# Reading a Binding Site on Dodecin

Let's begin with one glutamate. It sits on a helix of the target, and the starting antibody reaches for it with two arginines. Around it the surface changes character: a second glutamate on the same helix, then strands carrying small polar residues, a few greasy ones and two lysines.

The target is dodecin, from the Terrabacteria group; dodecins are small flavin-binding proteins that assemble into twelve-part shells. The binder is an antibody Fv, a VH and a VL domain. Residues are counted sequentially along each chain, not by an antibody numbering scheme.

Target, dodecin: MHVKVIELVGSSSSNWKDAVQAAVTEASKEIPNISGVEVLNLTANVKNGKITEFKANVKIAYTDHPADI

Starting binder, VH and VL: VH: EVQLVESGAEVKKPGASVKVSCKASGYPFRLSAMHWVRQAPGQRLEWMGWINNRSGSTKYSQKFQDRVTITRDTSASTAYMELSSLRSEDTAIYYCARDQLVYSVSSSPRFAGRLDYWGQGTLVTVSS VL: QSALTQPASVSGSPGQSITISCTGTSSDIGGYNSVSWFQQHPGKAPKLMLYDVSTRASGVSSRFSGSKSGNTASLTISGLQAEDEADYYCSSATDDGKLVFGGGTKLTVL

This is the structural model for those sequences.
């Protein structure tokens, strides 16, 4: 078996770490064997000079078969 | 190797319906969104609606909401767009376009707005 | 529901820079950094060039750049080449959870 990847976007009102965590957490509800995350880029929505949303584009690594290492 | 392959061209009479399929491969379909976008000959792109492939939740353009239905079959990795009560002005190329979902702890997932991979387009011709 | 406003056409000579504008409202471009730009050659599906205002899609030349100020997003193409001749569309997310496209801009080189 082999490792697969998917690109996801996470967001948070607080910071980019929490944005990354949101993507991993939500993906883990559908993918049982997440092995890693790569941050591709970090962006933010800005309105009236204030950051309103932190966004993280991530690649999440996983396997289809829990027994594969 | 992400691919979106749409069903073949259709010729329809006014008043009929059409259902276009979009089969996805090369990525986890359930963790993504699909948009439907059409383009009449020589005209601009028109957004029709989107589906969250995980939940099946949809949202439609106000222009099409009375006539369009977007669905998916997760076991087949396929999204569908059905447009009813066809008119000659519905003659267009219909595209599916993949999008990513934006995950947040505080709200339902929404689309990211990237539309990074597109199907080849399905020509639907409506003529009397 | 309102389309984003783009110029109908722009032109430039090889090697020059051009900018295509995309103007909306506070309910779309002004409120969101979910702005994308698409290139479409005749007979082909649109191709994503930029997303999130300024992030280049994979494999897209650094000659393409994007920015936003207020309710207006901009696509800049530097070092213009013949292959850049195409239609260009912008898009944005909206307050009501929908997507809106601009009307499109025909870029003519030379």
């Amino acid at each position: 078996m082999h490792v697969k990847v998917i690109e996801l976007v996470g967001s948070s009102s607080s910071n980019w770490k929490d944005a990354v965590q949101a993507a991993v957490t939500e993906a883990s509800k559908e993918i049982p064997n997440i092995s890693g995350v790569e941050v591709l880029n970090l962006t933010a929505n800005v309105k009236n000079g204030k950051i309103t949303e932190f966004k993280a584009n991530v690649k999440i690594a996983y396997t289809d078969h829990p027994a594969d290492i | 190797e992400v691919q979106l392959v749409e069903s073949g061209a259709e010729v329809k009479k006014p008043g009929a319906s059409v259902k276009v399929s979009c089969k996805a491969s090369g990525y986890p379909f359930r963790l993504s969104a699909m948009h439907w976008v059409r383009q009449a000959p020589g005209q601009r792109l028109e957004w029709m609606g989107w589906i969250n492939n995980r939940s099946g939740s949809t949202k439609y353009s106000q222009k099409f909401q009375d006539r369009v239905t977007i669905t998916r079959d997760t076991s087949a990795s396929t999204a569908y767009m059905e447009l009813s009560s066809l008119r000659s002005e519905d003659t267009a190329i219909y595209y599916c376009a993949r999008d990513q979902l934006v995950y947040s702890v505080s709200s339902s997932p929404r689309f990211a707005g990237r539309l990074d991979y597109w199907g080849q387009g399905t020509l639907v011709t409506v003529s009397s | 529901q309102s389309a984003l406003t783009q110029p109908a056409s722009v032109s430039g000579s090889p090697g020059q820079s051009i900018t295509i504008s995309c103007t909306g409202t506070s309910s779309d471009i002004g409120g969101y950094n979910s702005v994308s730009w698409f290139q479409q050659h005749p007979g082909k599906a649109p191709k994503l060039m930029l997303y999130d205002v300024s992030t280049r899609a994979s494999g897209v030349s650094s000659r393409f750049s994007g920015s936003k100020s207020g309710n207006t997003a901009s696509l800049t193409i530097s070092g213009l080449q013949a292959e850049d001749e195409a239609d260009y569309y912008c898009s944005s997310a909206t307050d009501d959870g929908k997507l809106v496209f601009g009307g499109g801009t025909k870029l003519t080189v030379l």

That glutamate is target Glu30, and its neighbour is Glu26. VH Arg30 and Arg54 form salt bridges there. VH Tyr103, in CDR-H3, covers target Leu8 and Glu26, while its backbone hydrogen-bonds to the backbone of Val9 and Ser11. VL Asn33 reaches the strand at Ala44 and Asn45.

All structures and binding outcomes in this talk are computed; none is a laboratory measurement. Each candidate is compared with the template, meaning the best design so far.

## CDR-H3 along the target's strands

Our first candidate carries VH p.Arg114Ser. In the template, Arg114 hydrogen-bonds to target Asn57. Given this mutation, the variant is expected to equal the template in binding the target, so the template stays. Ser114 finds no lasting partner, probably because it is so much shorter. New contacts elsewhere, including a salt bridge from VL Asp95 to target Lys47, may compensate.

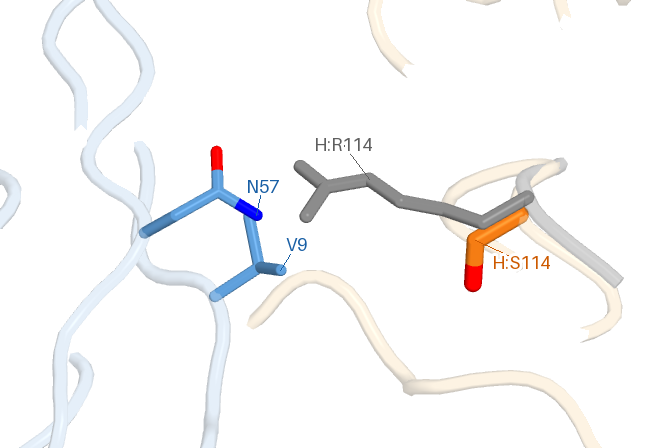
VH p.Arg114Ser near target Val9 and Asn57, with the old side chain gray, the new one orange and the target's residues blue. Each close-up shows one of several predicted models, with close polar atoms joined by dashes; the description keeps to bonds found in a majority of the models.

The next candidate pairs VH p.Val105Asp + VL p.Thr55Ile. Val105 only grazes target Ala22, and Thr55, in CDR-L2, only grazes Asn41. The annotation for the pair reads: probably a better binder, by prediction. Both mutations enter the template. Ile55 still has just a light touch on Asn41, and Asp105 sits near target Asp18, a like charge that should not help by itself. Meanwhile VL Ser34 gains a hydrogen bond to Lys55, and VL Tyr51 gains one to Asn57. The contacts don't tell us which mutation matters.

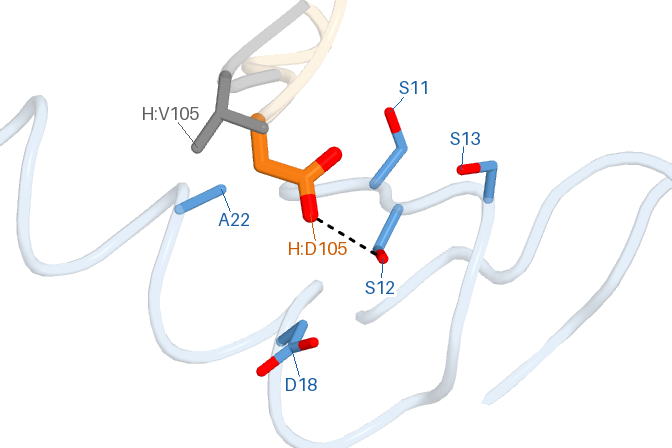
VH p.Val105Asp, from the paired candidate, near target Ser11, Ser12, Ser13, Asp18 and Ala22.

Now VH p.Ala112Asn. Ala112 makes only slight contact with target Val9. Applied to this binder, the mutation yields a tighter predicted binder of the target, and it joins the template. Asn112 hydrogen-bonds to target Lys55, which a polar amide can do and alanine's methyl group cannot; that is a likely part of the gain. Nearby, VH Arg114 leaves Asn57 and forms a salt bridge with target Glu7.

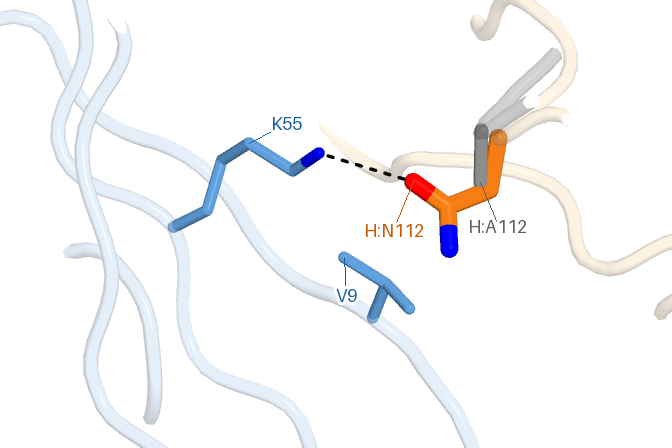
VH p.Ala112Asn near target Val9 and Lys55.

## Glu53, Asn41 and the helix

Staying in CDR-H3, we try VH p.Arg110Lys. Arg110 forms a salt bridge with target Glu53. Scored as a prediction, the verdict is neutral, and the template keeps its arginine. Lys110 makes the same salt bridge, so the likely reason is simple: the positive charge is preserved. One contact does disappear, the salt bridge between VL Asp52 and target Lys55.

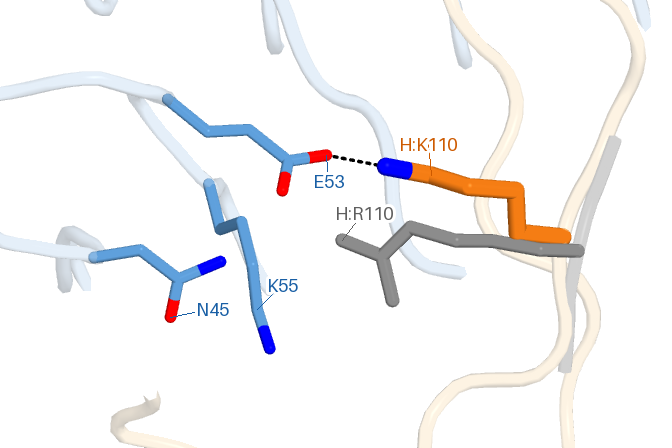
VH p.Arg110Lys near target Asn45, Glu53 and Lys55.

Over to the light chain, with VL p.Ile55Leu. In the current template, Ile55 rests against target Asn41. Given this mutation, the variant is expected to equal the template in binding the target, so isoleucine stays. Leu55 rests on Asn41 just as before, which fits a swap between two greasy side chains of the same size. VL Asp52 also gains a hydrogen bond to Asn57, with no predicted benefit overall.

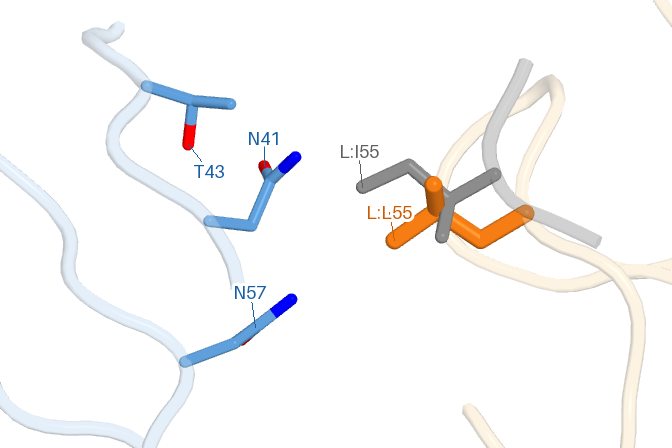
VL p.Ile55Leu near target Asn41, Thr43 and Asn57.

Next comes VH p.Leu31Gly, in CDR-H1. Leu31 lies against target Ala27, Glu30 and Ile31, on and beside the helix. The annotation: probably a better binder, as modelled. The template takes the glycine. That is surprising, because Gly31 has no side chain and touches nothing lastingly. The new contacts are in VL: Tyr32 now covers and hydrogen-bonds to target Lys47, and Asn33 leans on Thr43. They may contribute, but the contacts don't show why losing Leu31 helps.

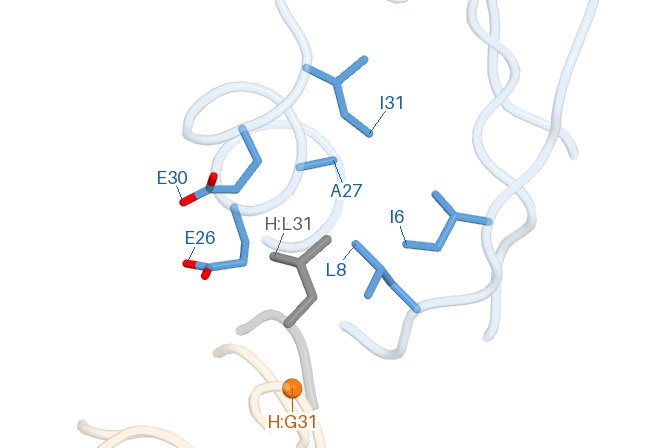
VH p.Leu31Gly near target Ile6, Leu8, Glu26, Ala27, Glu30 and Ile31.

We return to the Glu53 position with VH p.Arg110Tyr. In this newer template, Arg110 no longer holds a steady contact with the target. Applied to this binder, the mutation yields a tighter predicted binder, and Tyr110 is carried forward. It hydrogen-bonds to both target Ser11 and Glu53. A plausible reason is that tyrosine's polar hydroxyl suits this spot, although VL Asn33 gives up a hydrogen bond to Thr43.

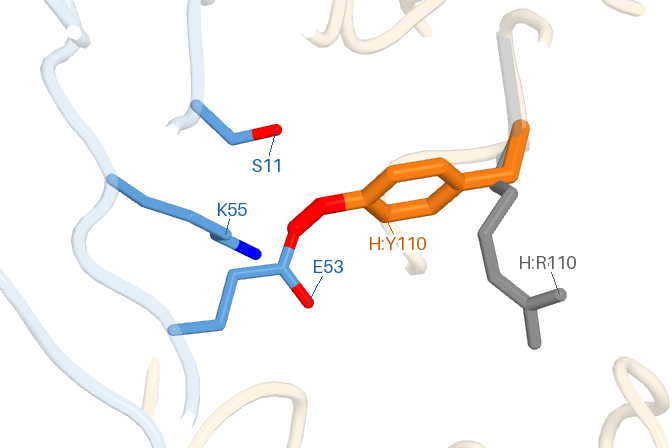
VH p.Arg110Tyr near target Ser11, Glu53 and Lys55.

## The centre of CDR-H3, over Leu8 and Glu26

Here is the tyrosine we met at the start, now changed by VH p.Tyr103Arg. Tyr103 covers target Leu8 and Glu26 while its backbone pairs with Val9 and Ser11. The computed verdict is a large loss, and tyrosine stays. Arg103 keeps the backbone bonds and still lies against Glu26, but its contact with Leu8 is gone. Probably a charged chain is a poor replacement for an aromatic ring beside a greasy leucine.

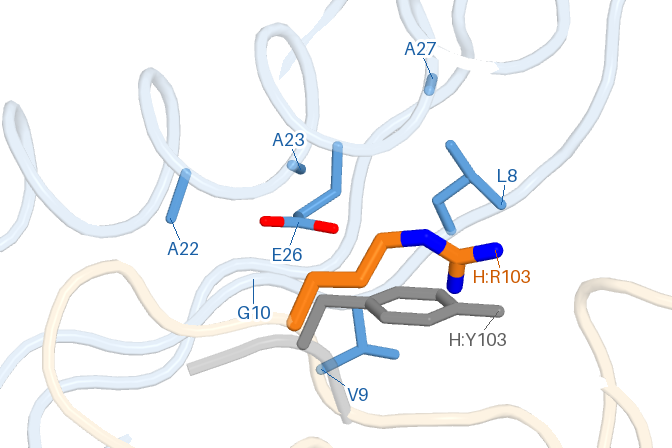
VH p.Tyr103Arg near target Leu8, Val9, Gly10, Ala22, Ala23, Glu26 and Ala27.

Two positions earlier in the loop, we try VH p.Leu101Ala. Leu101 has only a marginal contact with target Val9. Given this mutation, the variant is expected to fall far short of the template in binding the target, so leucine stays. The modelled complex becomes too uncertain to read new contacts from. Leu101 touches so little that contacts alone don't explain the drop; its bulk may instead support the loop.

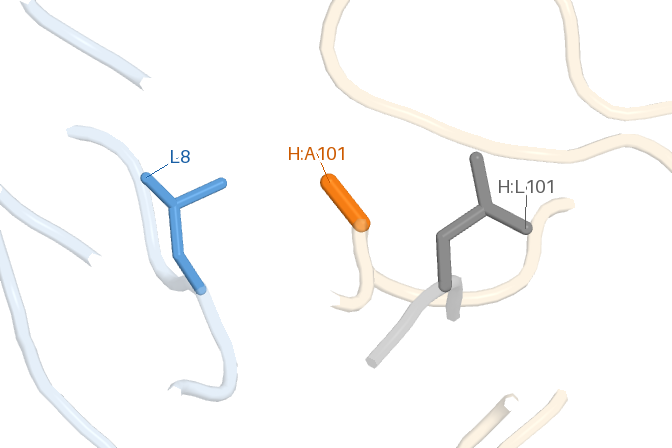
VH p.Leu101Ala near target Leu8.

On the other side of Tyr103, the candidate is VH p.Ser104Gly. Ser104 brushes target Ser11 and Ala22. The annotation: probably a worse binder, by a plain margin in the predictions. Serine stays. Gly104 brushes the same two residues, so its direct contacts don't explain the result. VL Tyr32 loses its hydrogen bond to Lys47, and glycine's extra flexibility may also unsettle the loop.

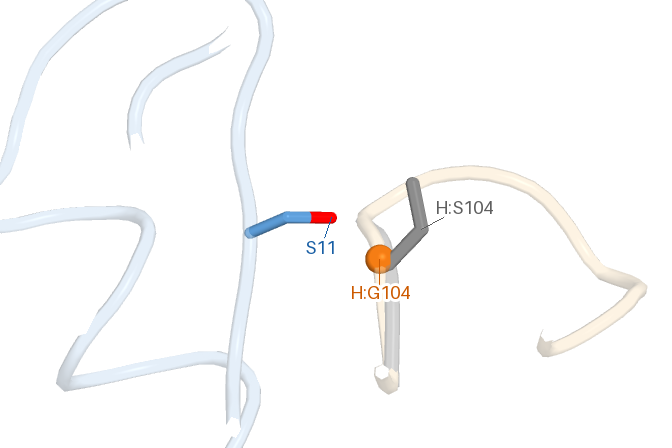
VH p.Ser104Gly near target Ser11.

Now a pair: VH p.Tyr103Ile + VL p.Gly31Val. Tyr103 makes the contacts already described, and Gly31, in CDR-L1, lightly touches target Asn45, Val46 and Lys47. Applied to this binder, the pair yields a much looser predicted binder, and neither mutation is kept. Ile103 retains the backbone bonds and the Glu26 contact but not Leu8. Val31 settles on Lys47, while VL Tyr32 loses its contacts there and Asn33 leaves Thr43. With both changed at once, the blame can't be divided.

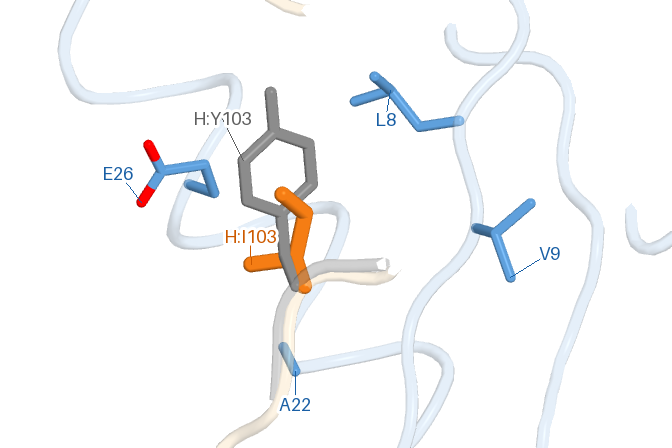
VH p.Tyr103Ile, from the paired candidate, near target Leu8, Val9, Ala22 and Glu26.

The same VH position again, alone this time: VH p.Tyr103Asn, replacing the ring over Leu8 and Glu26. The predicted verdict is a loss, plain rather than large, and tyrosine stays. Asn103 keeps the backbone pairing and the Glu26 contact, and its side chain adds a hydrogen bond to the backbone of Val9. That extra bond may soften the loss, but the contact with Leu8 is missing.

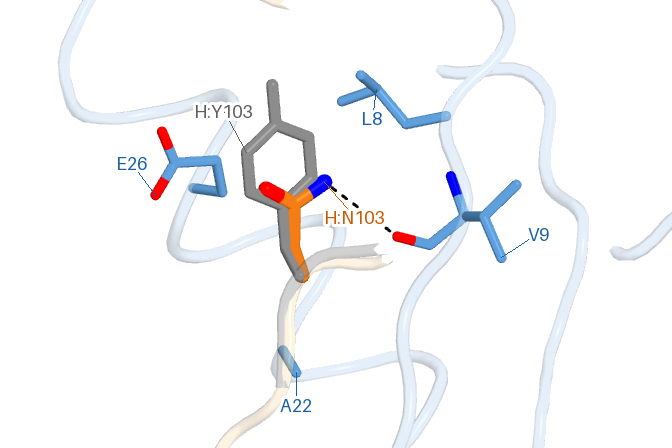
VH p.Tyr103Asn near target Leu8, Val9, Ala22 and Glu26.

## Glu53, Leu8 and Asn41 revisited

Tyr110 is now in the template, hydrogen-bonded to target Ser11 and Glu53, and the next candidate replaces it with VH p.Tyr110Leu. Given this mutation, the variant is expected to fall far short of the template in binding the target. Tyrosine stays. Leu110 holds no steady contact, most likely because a purely greasy side chain cannot form those hydrogen bonds. VL Tyr32 also lets go of Lys47.

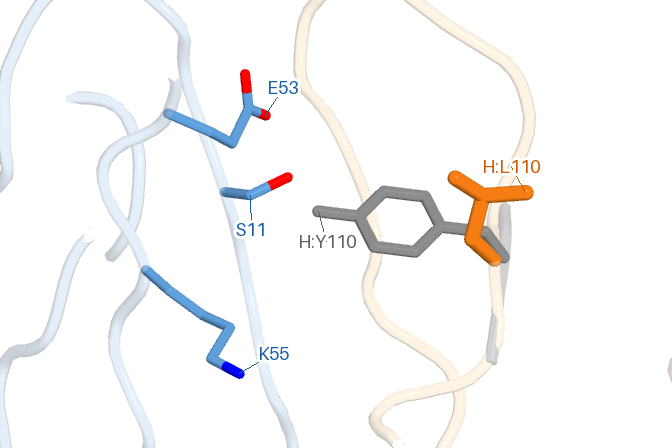
VH p.Tyr110Leu near target Ser11, Glu53 and Lys55.

VH p.Tyr103Ser takes the ring over Leu8 and Glu26 down to a small polar group. The annotation: probably a much worse binder, as computed. Tyrosine stays. Ser103 keeps the backbone bonds and touches Glu26, but no longer reaches Leu8, probably because it is too small. New hydrogen bonds from VH Ser104 to Ser11 and VL Asn33 to Thr43 don't rescue the prediction.

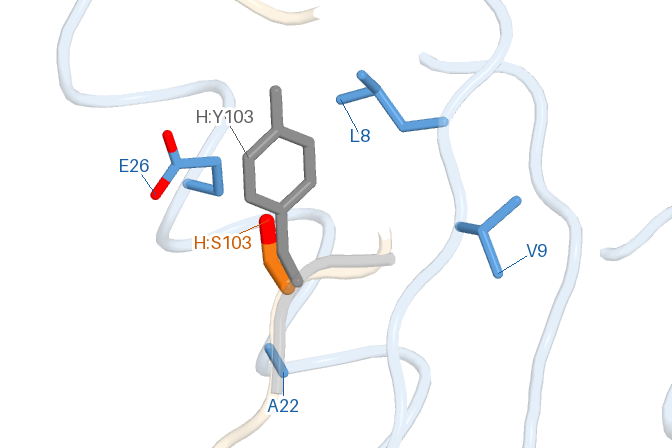
VH p.Tyr103Ser near target Leu8, Val9, Ala22 and Glu26.

And VL p.Ile55Ala, where Ile55 rests on target Asn41. Applied to this binder, it yields a predicted binder equivalent to the template, which therefore keeps isoleucine. Ala55 loses the Asn41 contact, presumably for lack of reach, and VL Tyr32 loses its hydrogen bond to Lys47. Neither loss appears costly here.

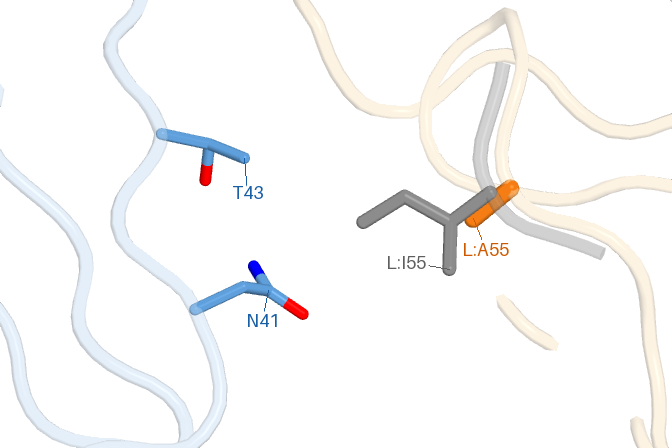
VL p.Ile55Ala near target Asn41 and Thr43.

That completes the series. The best design carries VH p.Leu31Gly + p.Val105Asp + p.Arg110Tyr + p.Ala112Asn and VL p.Thr55Ile, and it is predicted to bind far better than the starting binder.

Final binder, VH and VL: VH: EVQLVESGAEVKKPGASVKVSCKASGYPFRGSAMHWVRQAPGQRLEWMGWINNRSGSTKYSQKFQDRVTITRDTSASTAYMELSSLRSEDTAIYYCARDQLVYSDSSSPYFNGRLDYWGQGTLVTVSS VL: QSALTQPASVSGSPGQSITISCTGTSSDIGGYNSVSWFQQHPGKAPKLMLYDVSIRASGVSSRFSGSKSGNTASLTISGLQAEDEADYYCSSATDDGKLVFGGGTKLTVL

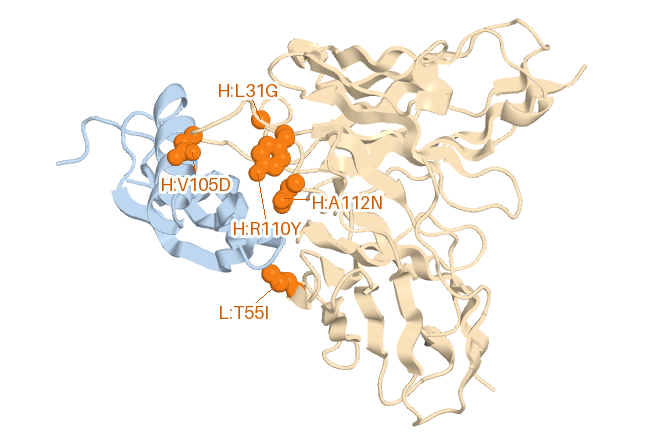
The whole final complex, with the target pale blue, the binder pale orange and the side chains that differ from the start shown as orange spheres.

## What this target wants from a binder

The predictions favor an aromatic side chain at VH 103, over target Leu8 and Glu26. Arginine, asparagine and serine all rank lower there, though the backbone bonds survive; isoleucine does too, but only in a pair. Next to it, keep Leu101 and Ser104, even though their own contacts are slight.

At VH 110, facing Ser11 and Glu53, choose tyrosine. Lysine merely matches arginine, and leucine is strongly disfavored. At VH 112, a polar asparagine that can reach Lys55 is preferred to alanine. At VH 31, glycine is preferred to leucine, for reasons the contacts leave open.

VL 55 is forgiving: isoleucine, leucine and alanine rank about equally. Asp105 arrived together with Ile55, so its own value is unproven, despite a modelled hydrogen bond to Ser12 in the final complex. Arg30 and Arg54, facing the acidic helix, make sensible charge pairs with Glu26 and Glu30, but neither was varied.

Above all, avoid judging a mutation by its contact count. Here a lost contact can cost nothing, and a residue that hardly touches the target can matter greatly.